# Sequence changes in a minibinder against a transposase IS200-like domain-containing protein

Target, a transposase IS200-like domain-containing protein from a Planctomycetota bacterium: MRYSDPLGYMFTVTTYGNWLHGDERGSHGRKGPIRFHPPNFRLRRWEESKLKHPPMVLNAAQRAVAREAIERECGHRGYTLRALNVRTNHFHAVILTKAPPERVLNGIKAWATRALREARLTGNEQSVWTKGGSRHWLWTEEDVHDACLYVNEGQGVDLPEG

Starting binder, 64 residues: MSEEEVEKLFKALRKTMNEFLGYDDFDDDDDDDDDDESYKKRKKIYKIFKSILKLLEELEEKLQ

This is the structural model for those sequences.
Amino acid sequence: MRYSDPLGYMFTVTTYGNWLHGDERGSHGRKGPIRFHPPNFRLRRWEESKLKHPPMVLNAAQRAVAREAIERECGHRGYTLRALNVRTNHFHAVILTKAPPERVLNGIKAWATRALREARLTGNEQSVWTKGGSRHWLWTEEDVHDACLYVNEGQGVDLPEG
Amino acid sequence: MSEEEVEKLFKALRKTMNEFLGYDDFDDDDDDDDDDESYKKRKKIYKIFKSILKLLEELEEKLQ
Repeated sequence: MRYSDPLGYMFTVTTYGNWLHGDERGSHGRKGPIRFHPPNFRLRRWEESKLKHPPMVLNAAQRAVAREAIERECGHRGYTLRALNVRTNHFHAVILTKAPPERVLNGIKAWATRALREARLTGNEQSVWTKGGSRHWLWTEEDVHDACLYVNEGQGVDLPEG
Repeated sequence: MSEEEVEKLFKALRKTMNEFLGYDDFDDDDDDDDDDESYKKRKKIYKIFKSILKLLEELEEKLQ
């Protein structure tokens, strides 16, 4: 059925300790249901002081390894990867599949973390990603097209590498 | 109810689903929340949305 089964998803995943809602790039507010938090530089500083590990900011080698791992997981699972952009503090992916979104999201996060650890680009105790992530159901090819444009072209400026 | 009105309702429900279920607000250093409980609630809500979408598909088929 056309409208009861999505074609796939757009995922957004932030790196550990980097709260997009506390960044100058921000997200829209919290007037309705729970969403991204508004920018809050005092809250961001307080949260950073409570971290068990430093915030994760991905350098070029880490981004390349993470990208390759996500591509490999999608190939292994038979997911169609339409767009992927790995930035210093987050990634976006457009993935077409009938698999449940939690399975897809958890799998790509886990394999990216594993690849980074195997390449010795992060410690085994370091969290790479925040818990969960954003998932946006894509219902039509127009939705998929728009998501790919967002992933490839609509991103703000990356944070500097550490 | 016209097919156009059913289509608008599909679009509104899909948009609401994305807005309501598309975002996790868990912090890695926050252990006070029951992650399993939140996941279970989201899964129940998702099933409700899917059931409504399926009923609307059945209605649309009967209008054809």

Every structure and binding outcome described here is a computational prediction, not a measurement.

## Mutant 1: F20E

The binder is modified through F20E, and its predicted affinity holds about steady. Neither phenylalanine nor glutamate at this position in its first helix yields a reliable model of the complex, so there are no contacts to compare. The starting sequence remains the template, the best design to date and the basis of the next mutant.

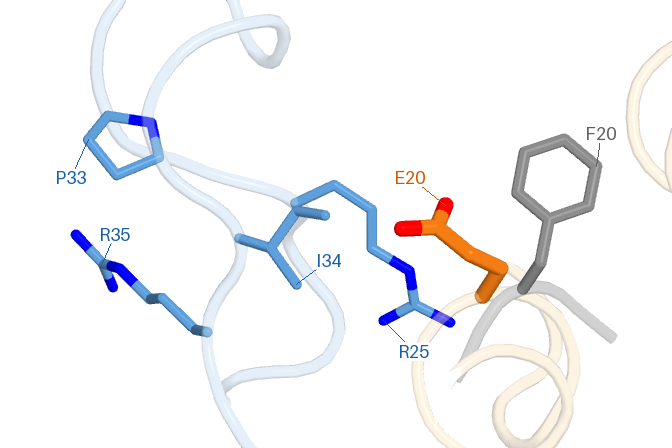
F20E near target R25, P33, I34 and R35, with the old side chain gray, the new one orange and target residues blue. Throughout, dashed lines are the polar contacts of just the one model drawn; the text goes by what most predictions agree on, which may be fewer bonds.

## Mutant 2: F10I and D28E

Carrying F10I and D28E, the mutant is predicted to be a stronger binder than the template. A defined binding mode appears, in which E28, in the loop between the binder's helices, lies against target Y16 and W19. I10, in the first helix, makes no consistent contact. The longer glutamate may reach the aromatic rings more easily than aspartate, but neither change is tested alone. Both enter the template.

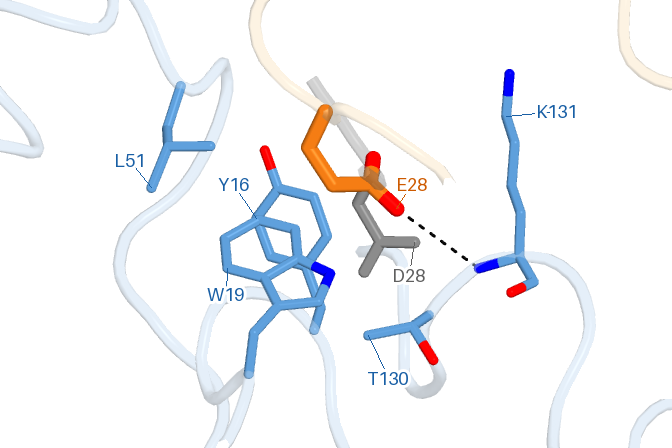
D28E with target Y16, W19, L51, T130 and K131, the old binder superimposed on the new pose.

## Mutant 3: R42Y, K44E, I45K and K50F

With R42Y, K44E, I45K and K50F in the second helix, binding is expected to increase relative to the template. Binder R42 sits unfavorably near the like charge of target R135, whereas Y42 rests against target P100 and P101 and hydrogen-bonds to W137. Binder position 50 trades a salt bridge with target D5 for aromatic contact with W139. K45 only grazes target E102, and position 44 stays out of contact.

The binder also repositions. Its M17, Y23 and D25 meet target W137, G133 and K131, respectively, while its D24, F26 and Y39 lose contacts. Relief of repulsion and better coverage of the tryptophans are both plausible contributors. All four changes are kept.

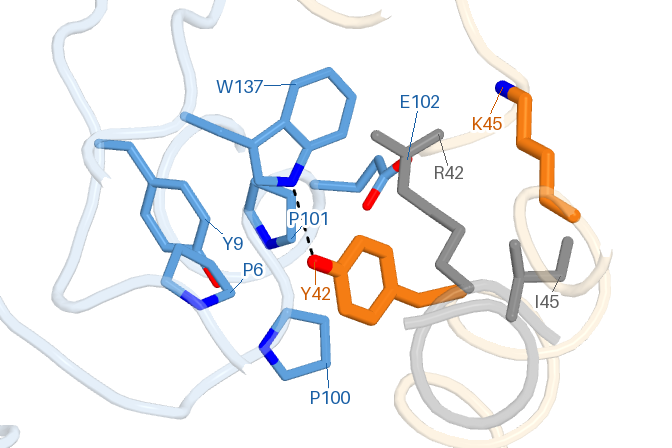
R42Y and I45K with target P6, Y9, P100, P101, E102 and W137, the old binder superimposed on the new pose.

## Mutant 4: Y42M

With Y42M included, the binder is predicted to underperform the template, and its placement becomes uncertain. Methionine is hydrophobic, but it has neither a ring to lay against target P100 and P101 nor a hydroxyl for the hydrogen bond to W137. Either feature may help hold this binding mode together. Y42 stays.

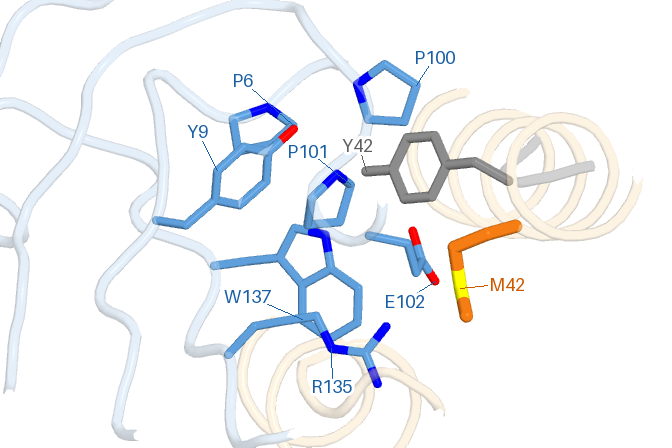
Y42M superimposed on the earlier pose, with target residues including P100, P101, R135 and W137.

## Mutant 5: G22A, D24S, Y42G and E57Y

Engineered into the template, G22A, D24S, Y42G and E57Y greatly loosen predicted binding. No dependable complex is obtained. In the template, the backbones of binder loop residues G22 and D24 hydrogen-bond to those of target R135 and G133. Binder E57, in the second helix, touches target R2 and Y3 and hydrogen-bonds to S4.

Alanine may restrict a backbone shape that glycine allows, tyrosine cannot reproduce a carboxylate's hydrogen bonding, and Y42G removes the ring altogether. The damage cannot be assigned to one change, and none is kept.

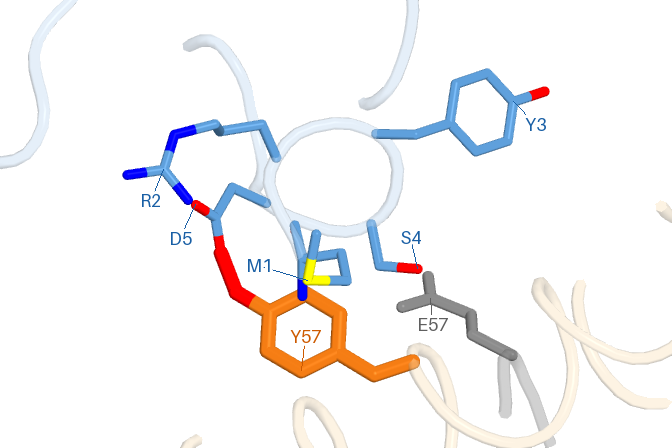
E57Y beside target M1, R2, Y3, S4 and D5.

## Mutant 6: M17I, D24T and E28A

The binder is altered through M17I, D24T and E28A, and its predicted affinity rises. I17, in the first helix, preserves methionine's contacts with target W137 and W139. T24 keeps the backbone hydrogen bond to target G133 and now also touches and hydrogen-bonds to R135. Binder position 28, which by this stage contacts target N106 and the G132 backbone, gives up both and settles against E102, where an uncharged side chain may be more comfortable.

As the binder readjusts, its G22 and D27 gain hydrogen bonds to target S134 and G132, and its F50 reaches W137. Its L21 loses a backbone hydrogen bond, and D25 and F26 lose contacts. The three changes are carried forward together.

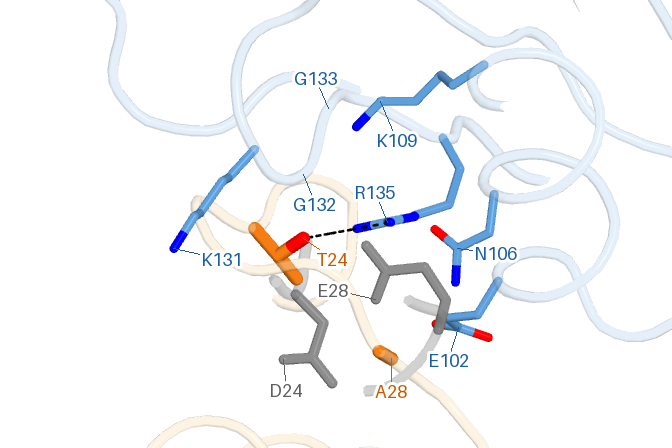
D24T and E28A with target residues including E102, N106, G133 and R135.

## Mutant 7: K15S, L21A and D27N

Carrying K15S, L21A and D27N, the mutant is expected to be a far weaker binder than the template. Binder D27 forms a salt bridge with target K109, touches K131 and hydrogen-bonds to the G132 backbone, and neutral N27 retains none of this. In the first helix, A21 still meets target W137 with a smaller side chain, and position 15 makes no contact either way. The binder moves, bringing its F50 against target S4. Losing the charge beside two lysines is a plausible cause, though it is not isolated. The template is unchanged.

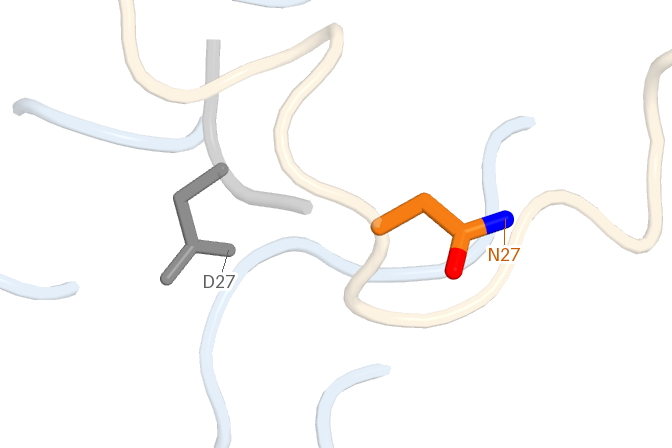
D27N, with the old binder superimposed on the new pose and no target residue near enough to draw.

## Mutant 8: Y23R and A28R

With Y23R and A28R in the loop, binding is expected to fall sharply relative to the template. The model no longer settles on a complex. In the template, binder Y23 lies over target G32, G133 and S134, small residues that suit a flat ring, and A28 touches E102. Arginine could in principle pair with E102, but both changes add positive charge to a loop that binds near target K109, K131 and R135. Neither is adopted.

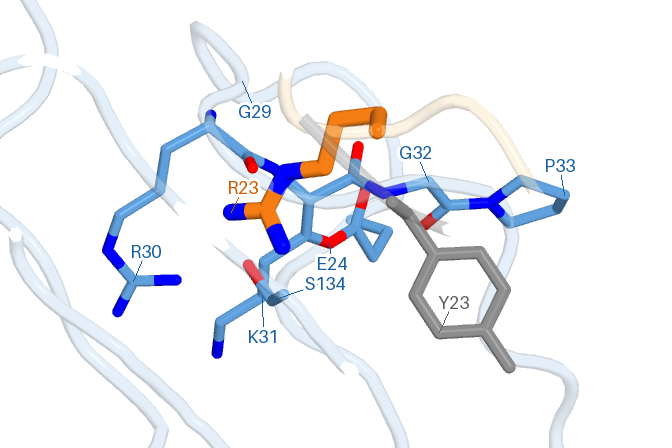
Y23R superimposed on the earlier pose, with target residues including R30, K31, G32 and S134.

## Mutant 9: I17W

With I17W included, the binder is predicted to underperform the template by a wide margin. I17 touches both target W137 and W139, whereas W17 reaches only W137. The binder is displaced: its L21 leaves W137, and its G22 and T24 lose hydrogen bonds to target S134 and R135. New contacts from binder L21, T24 and D33 evidently do not compensate. Since methionine and isoleucine both fit here, the indole is probably too bulky. I17 stays.

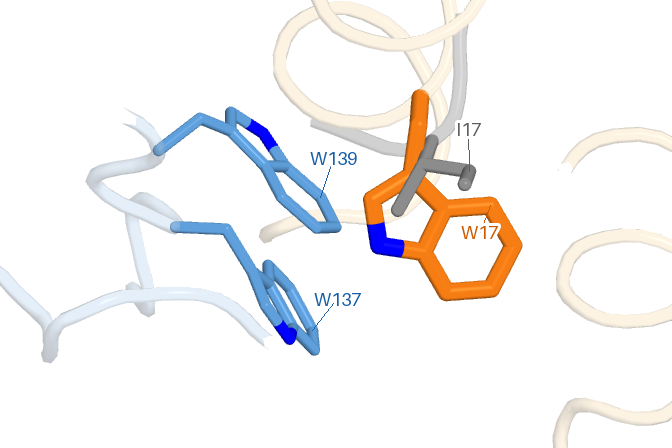
I17W beside target W137 and W139.

## Mutant 10: E60M

Introduced into the template, E60M tightens predicted binding. E60, near the end of the binder's second helix, has no lasting contact, whereas M60 lies against target Y3. With a shift in position, binder I10 and R14 also meet Y3. Enclosing this ring with a flexible nonpolar side chain appears to outweigh two costs: binder E57 loses some contact with target S4, and binder K54 approaches the like charge of target R2. M60 joins the template.

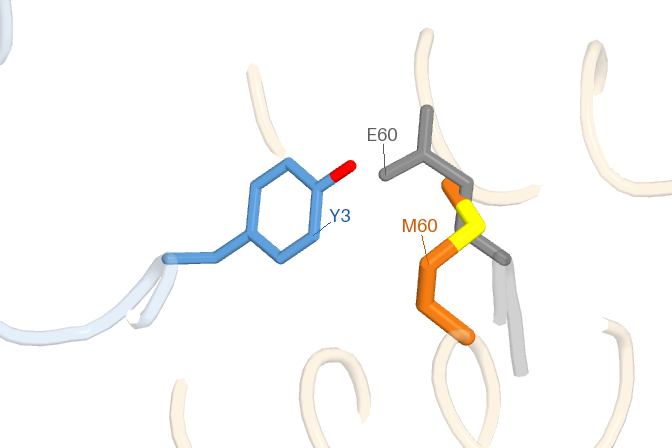
E60M beside target Y3.

## Mutant 11: D29E

The binder's loop is modified through D29E, and predicted affinity is essentially unchanged. Aspartate and glutamate both merely brush target N106, so the added methylene finds no new interaction. D29 is retained.

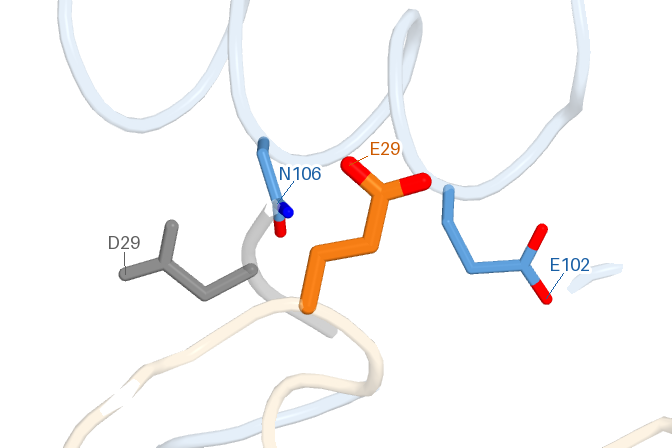
D29E near target E102 and N106.

## Mutant 12: K8E, R14Y, Y46A and K62A

Carrying K8E, R14Y, Y46A and K62A, the mutant is predicted to be a much weaker binder than the template, with no trustworthy placement. Binder K8 and K62 lie outside the interface. R14, however, spans target Y3 and W139 and hydrogen-bonds to the Y3 backbone, while Y46, in the second helix, covers target W137. Changing these two probably disturbs the contacts around the target's aromatic residues, although their shares cannot be separated. The set is discarded.

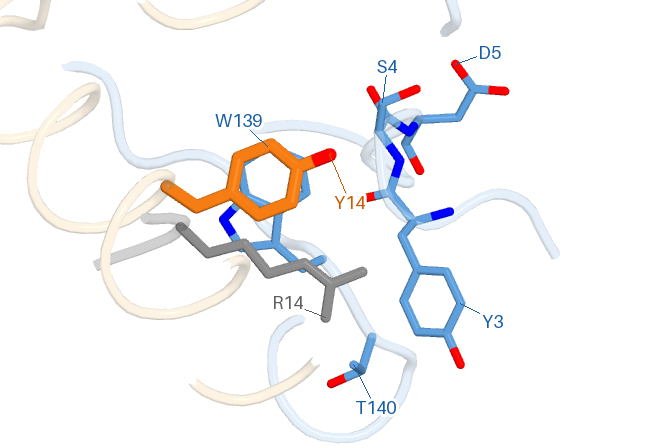
R14Y superimposed on the earlier pose, with target Y3, S4, D5, W139 and T140.

## Mutant 13: A28I

With A28I, binding is expected to stay about level with the template. Binder I28 still touches target E102 and adds a backbone hydrogen bond to N106. A hydrogen bond to target R135 is gained by the backbone of binder L21, and another is lost by Y42. The larger side chain seems tolerated without net benefit, and A28 remains.

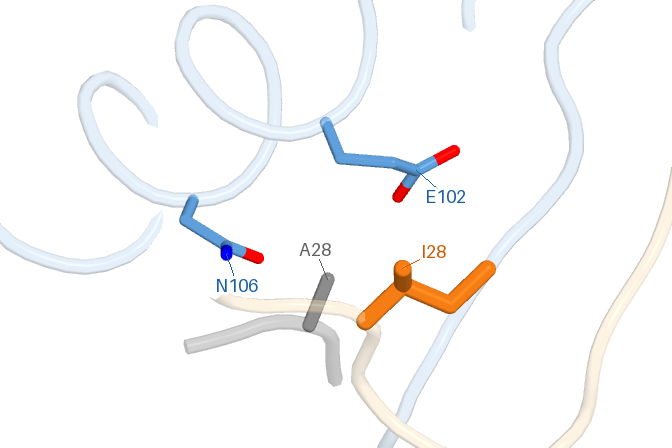
A28I beside target E102 and N106.

## Mutant 14: F20E

With F20E included in the current background, the binder is predicted to outbind the template. Neither residue makes a persistent contact, so the interface does not explain the gain. Removing an exposed hydrophobic group or adding negative charge near a basic surface might help. The change that is neutral in the starting sequence is now adopted.

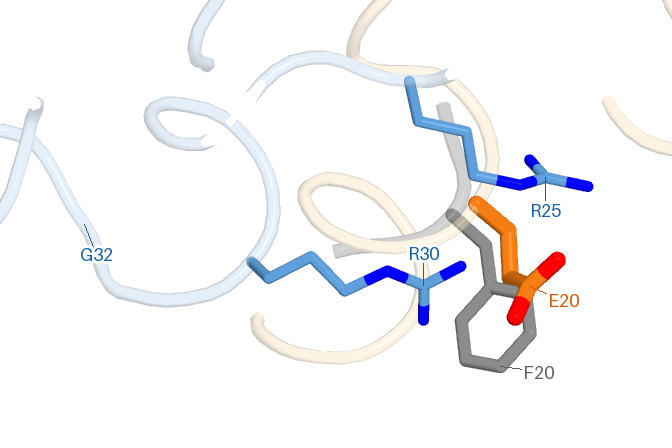
F20E near target R25, R30 and G32.

## Mutant 15: S38A and K41I

Built into the template, S38A and K41I leave predicted binding about the same. Both positions, in the binder's second helix, stay clear of the target. A new backbone hydrogen bond between binder F26 and target G132 brings no evident advantage, and the changes are not kept.

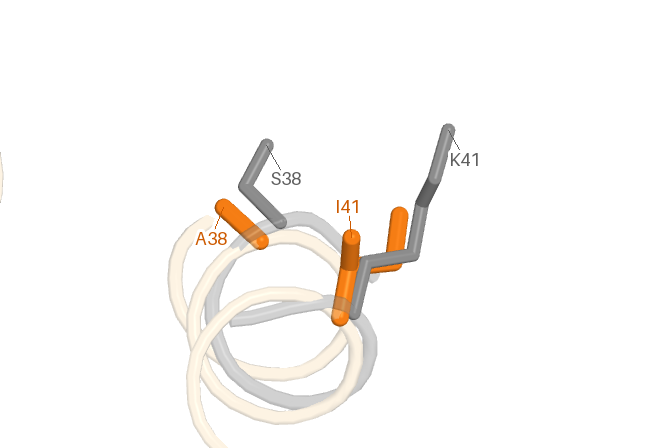
S38A and K41I, with no target residue near enough to draw.

## Mutant 16: R14K, N18D, E20L and L21N

The first helix is modified through R14K, N18D, E20L and L21N, and predicted affinity falls steeply. The binding mode can no longer be assigned. In the template, binder N18 touches target H136 and W137 and hydrogen-bonds to H136 and the W137 backbone; aspartate lacks its amide donor. Lysine lacks the flat guanidinium of R14, which may matter against target Y3 and W139. L21N puts a polar group where leucine covers W137, and E20L removes the glutamate just gained. Any of these could contribute, and the template stands.

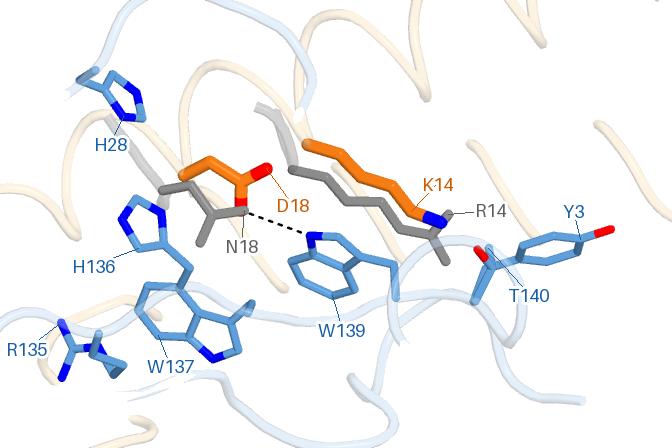
N18D and R14K with target residues including Y3, H136, W137 and W139.

## Mutant 17: D25E, D32P and F50L

Carrying D25E, D32P and F50L, the mutant is expected to be a weaker binder than the template. Binder position 25 skims target K131 and G132 with either side chain. P32 forfeits the loop's salt bridge to K131, and L50 only grazes target S4 and W139, where F50 covers both tryptophans. Binder Y46 gains a hydrogen bond to W137, but E57 loses one to the S4 backbone. The lost charge pair and reduced aromatic contact are the likely causes. The changes are not adopted.

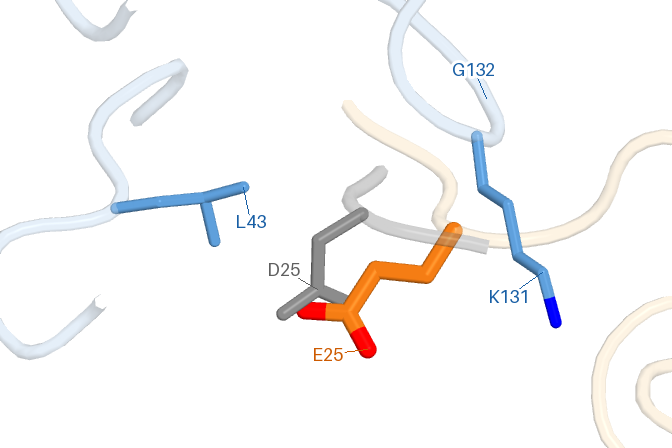
D25E near target L43, K131 and G132.

## Final design

The best design overall is mutant 14: MSEEEVEKLIKALRKTINEELGYTDFDADDDDDDDDESYKKYKEKYKIFFSILKLLEELMEKLQ

It differs from the start by F10I, M17I, F20E, D24T, D28A, R42Y, K44E, I45K, K50F and E60M. It is predicted to bind far better, with a confidently modelled interface.

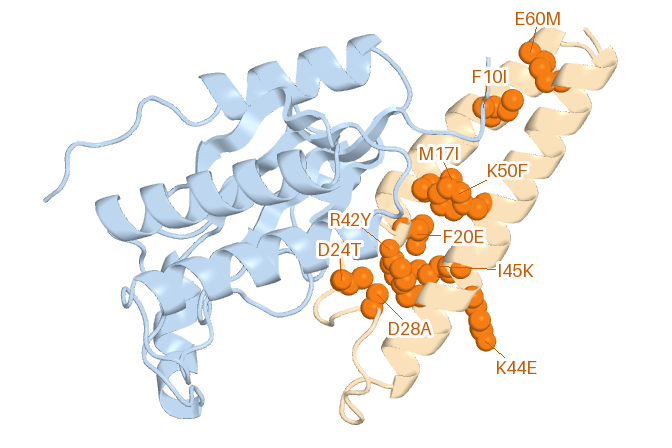
The final complex, with the target pale blue, the binder pale orange and side chains that differ from the start as orange spheres.

## What the predictions favor for this target

The predictions favor close coverage of target W137 and W139 by both binder helices. This comes from medium-sized nonpolar residues at 17 and 21, aromatic rings at 46 and 50, and leucine at 53, with asparagine at 18 hydrogen-bonding to target H136 and the W137 backbone. Target Y3 is enclosed by binder I10, R14 and M60, while E57 hydrogen-bonds to target S4. Tyrosine is preferred to methionine at binder position 42 when tested, although it is not among the final interface contacts.

In the binder's loop, G22, Y23 and T24 run along target residues 133 to 135, combining backbone hydrogen bonds with ring contact. Acidic residues at 27 and 32 pair with target K109 and K131. Alanine or isoleucine serves at 28, and glutamate is favored at 20 despite lacking a steady partner.

The clearest change to avoid is an oversized side chain at binder position 17. On the less specific evidence of combined changes, the predictions also disfavor adding positive charge to the loop, neutralizing D27 or D32, shrinking the residues that cover the tryptophans, and replacing R14, N18, G22 or E57.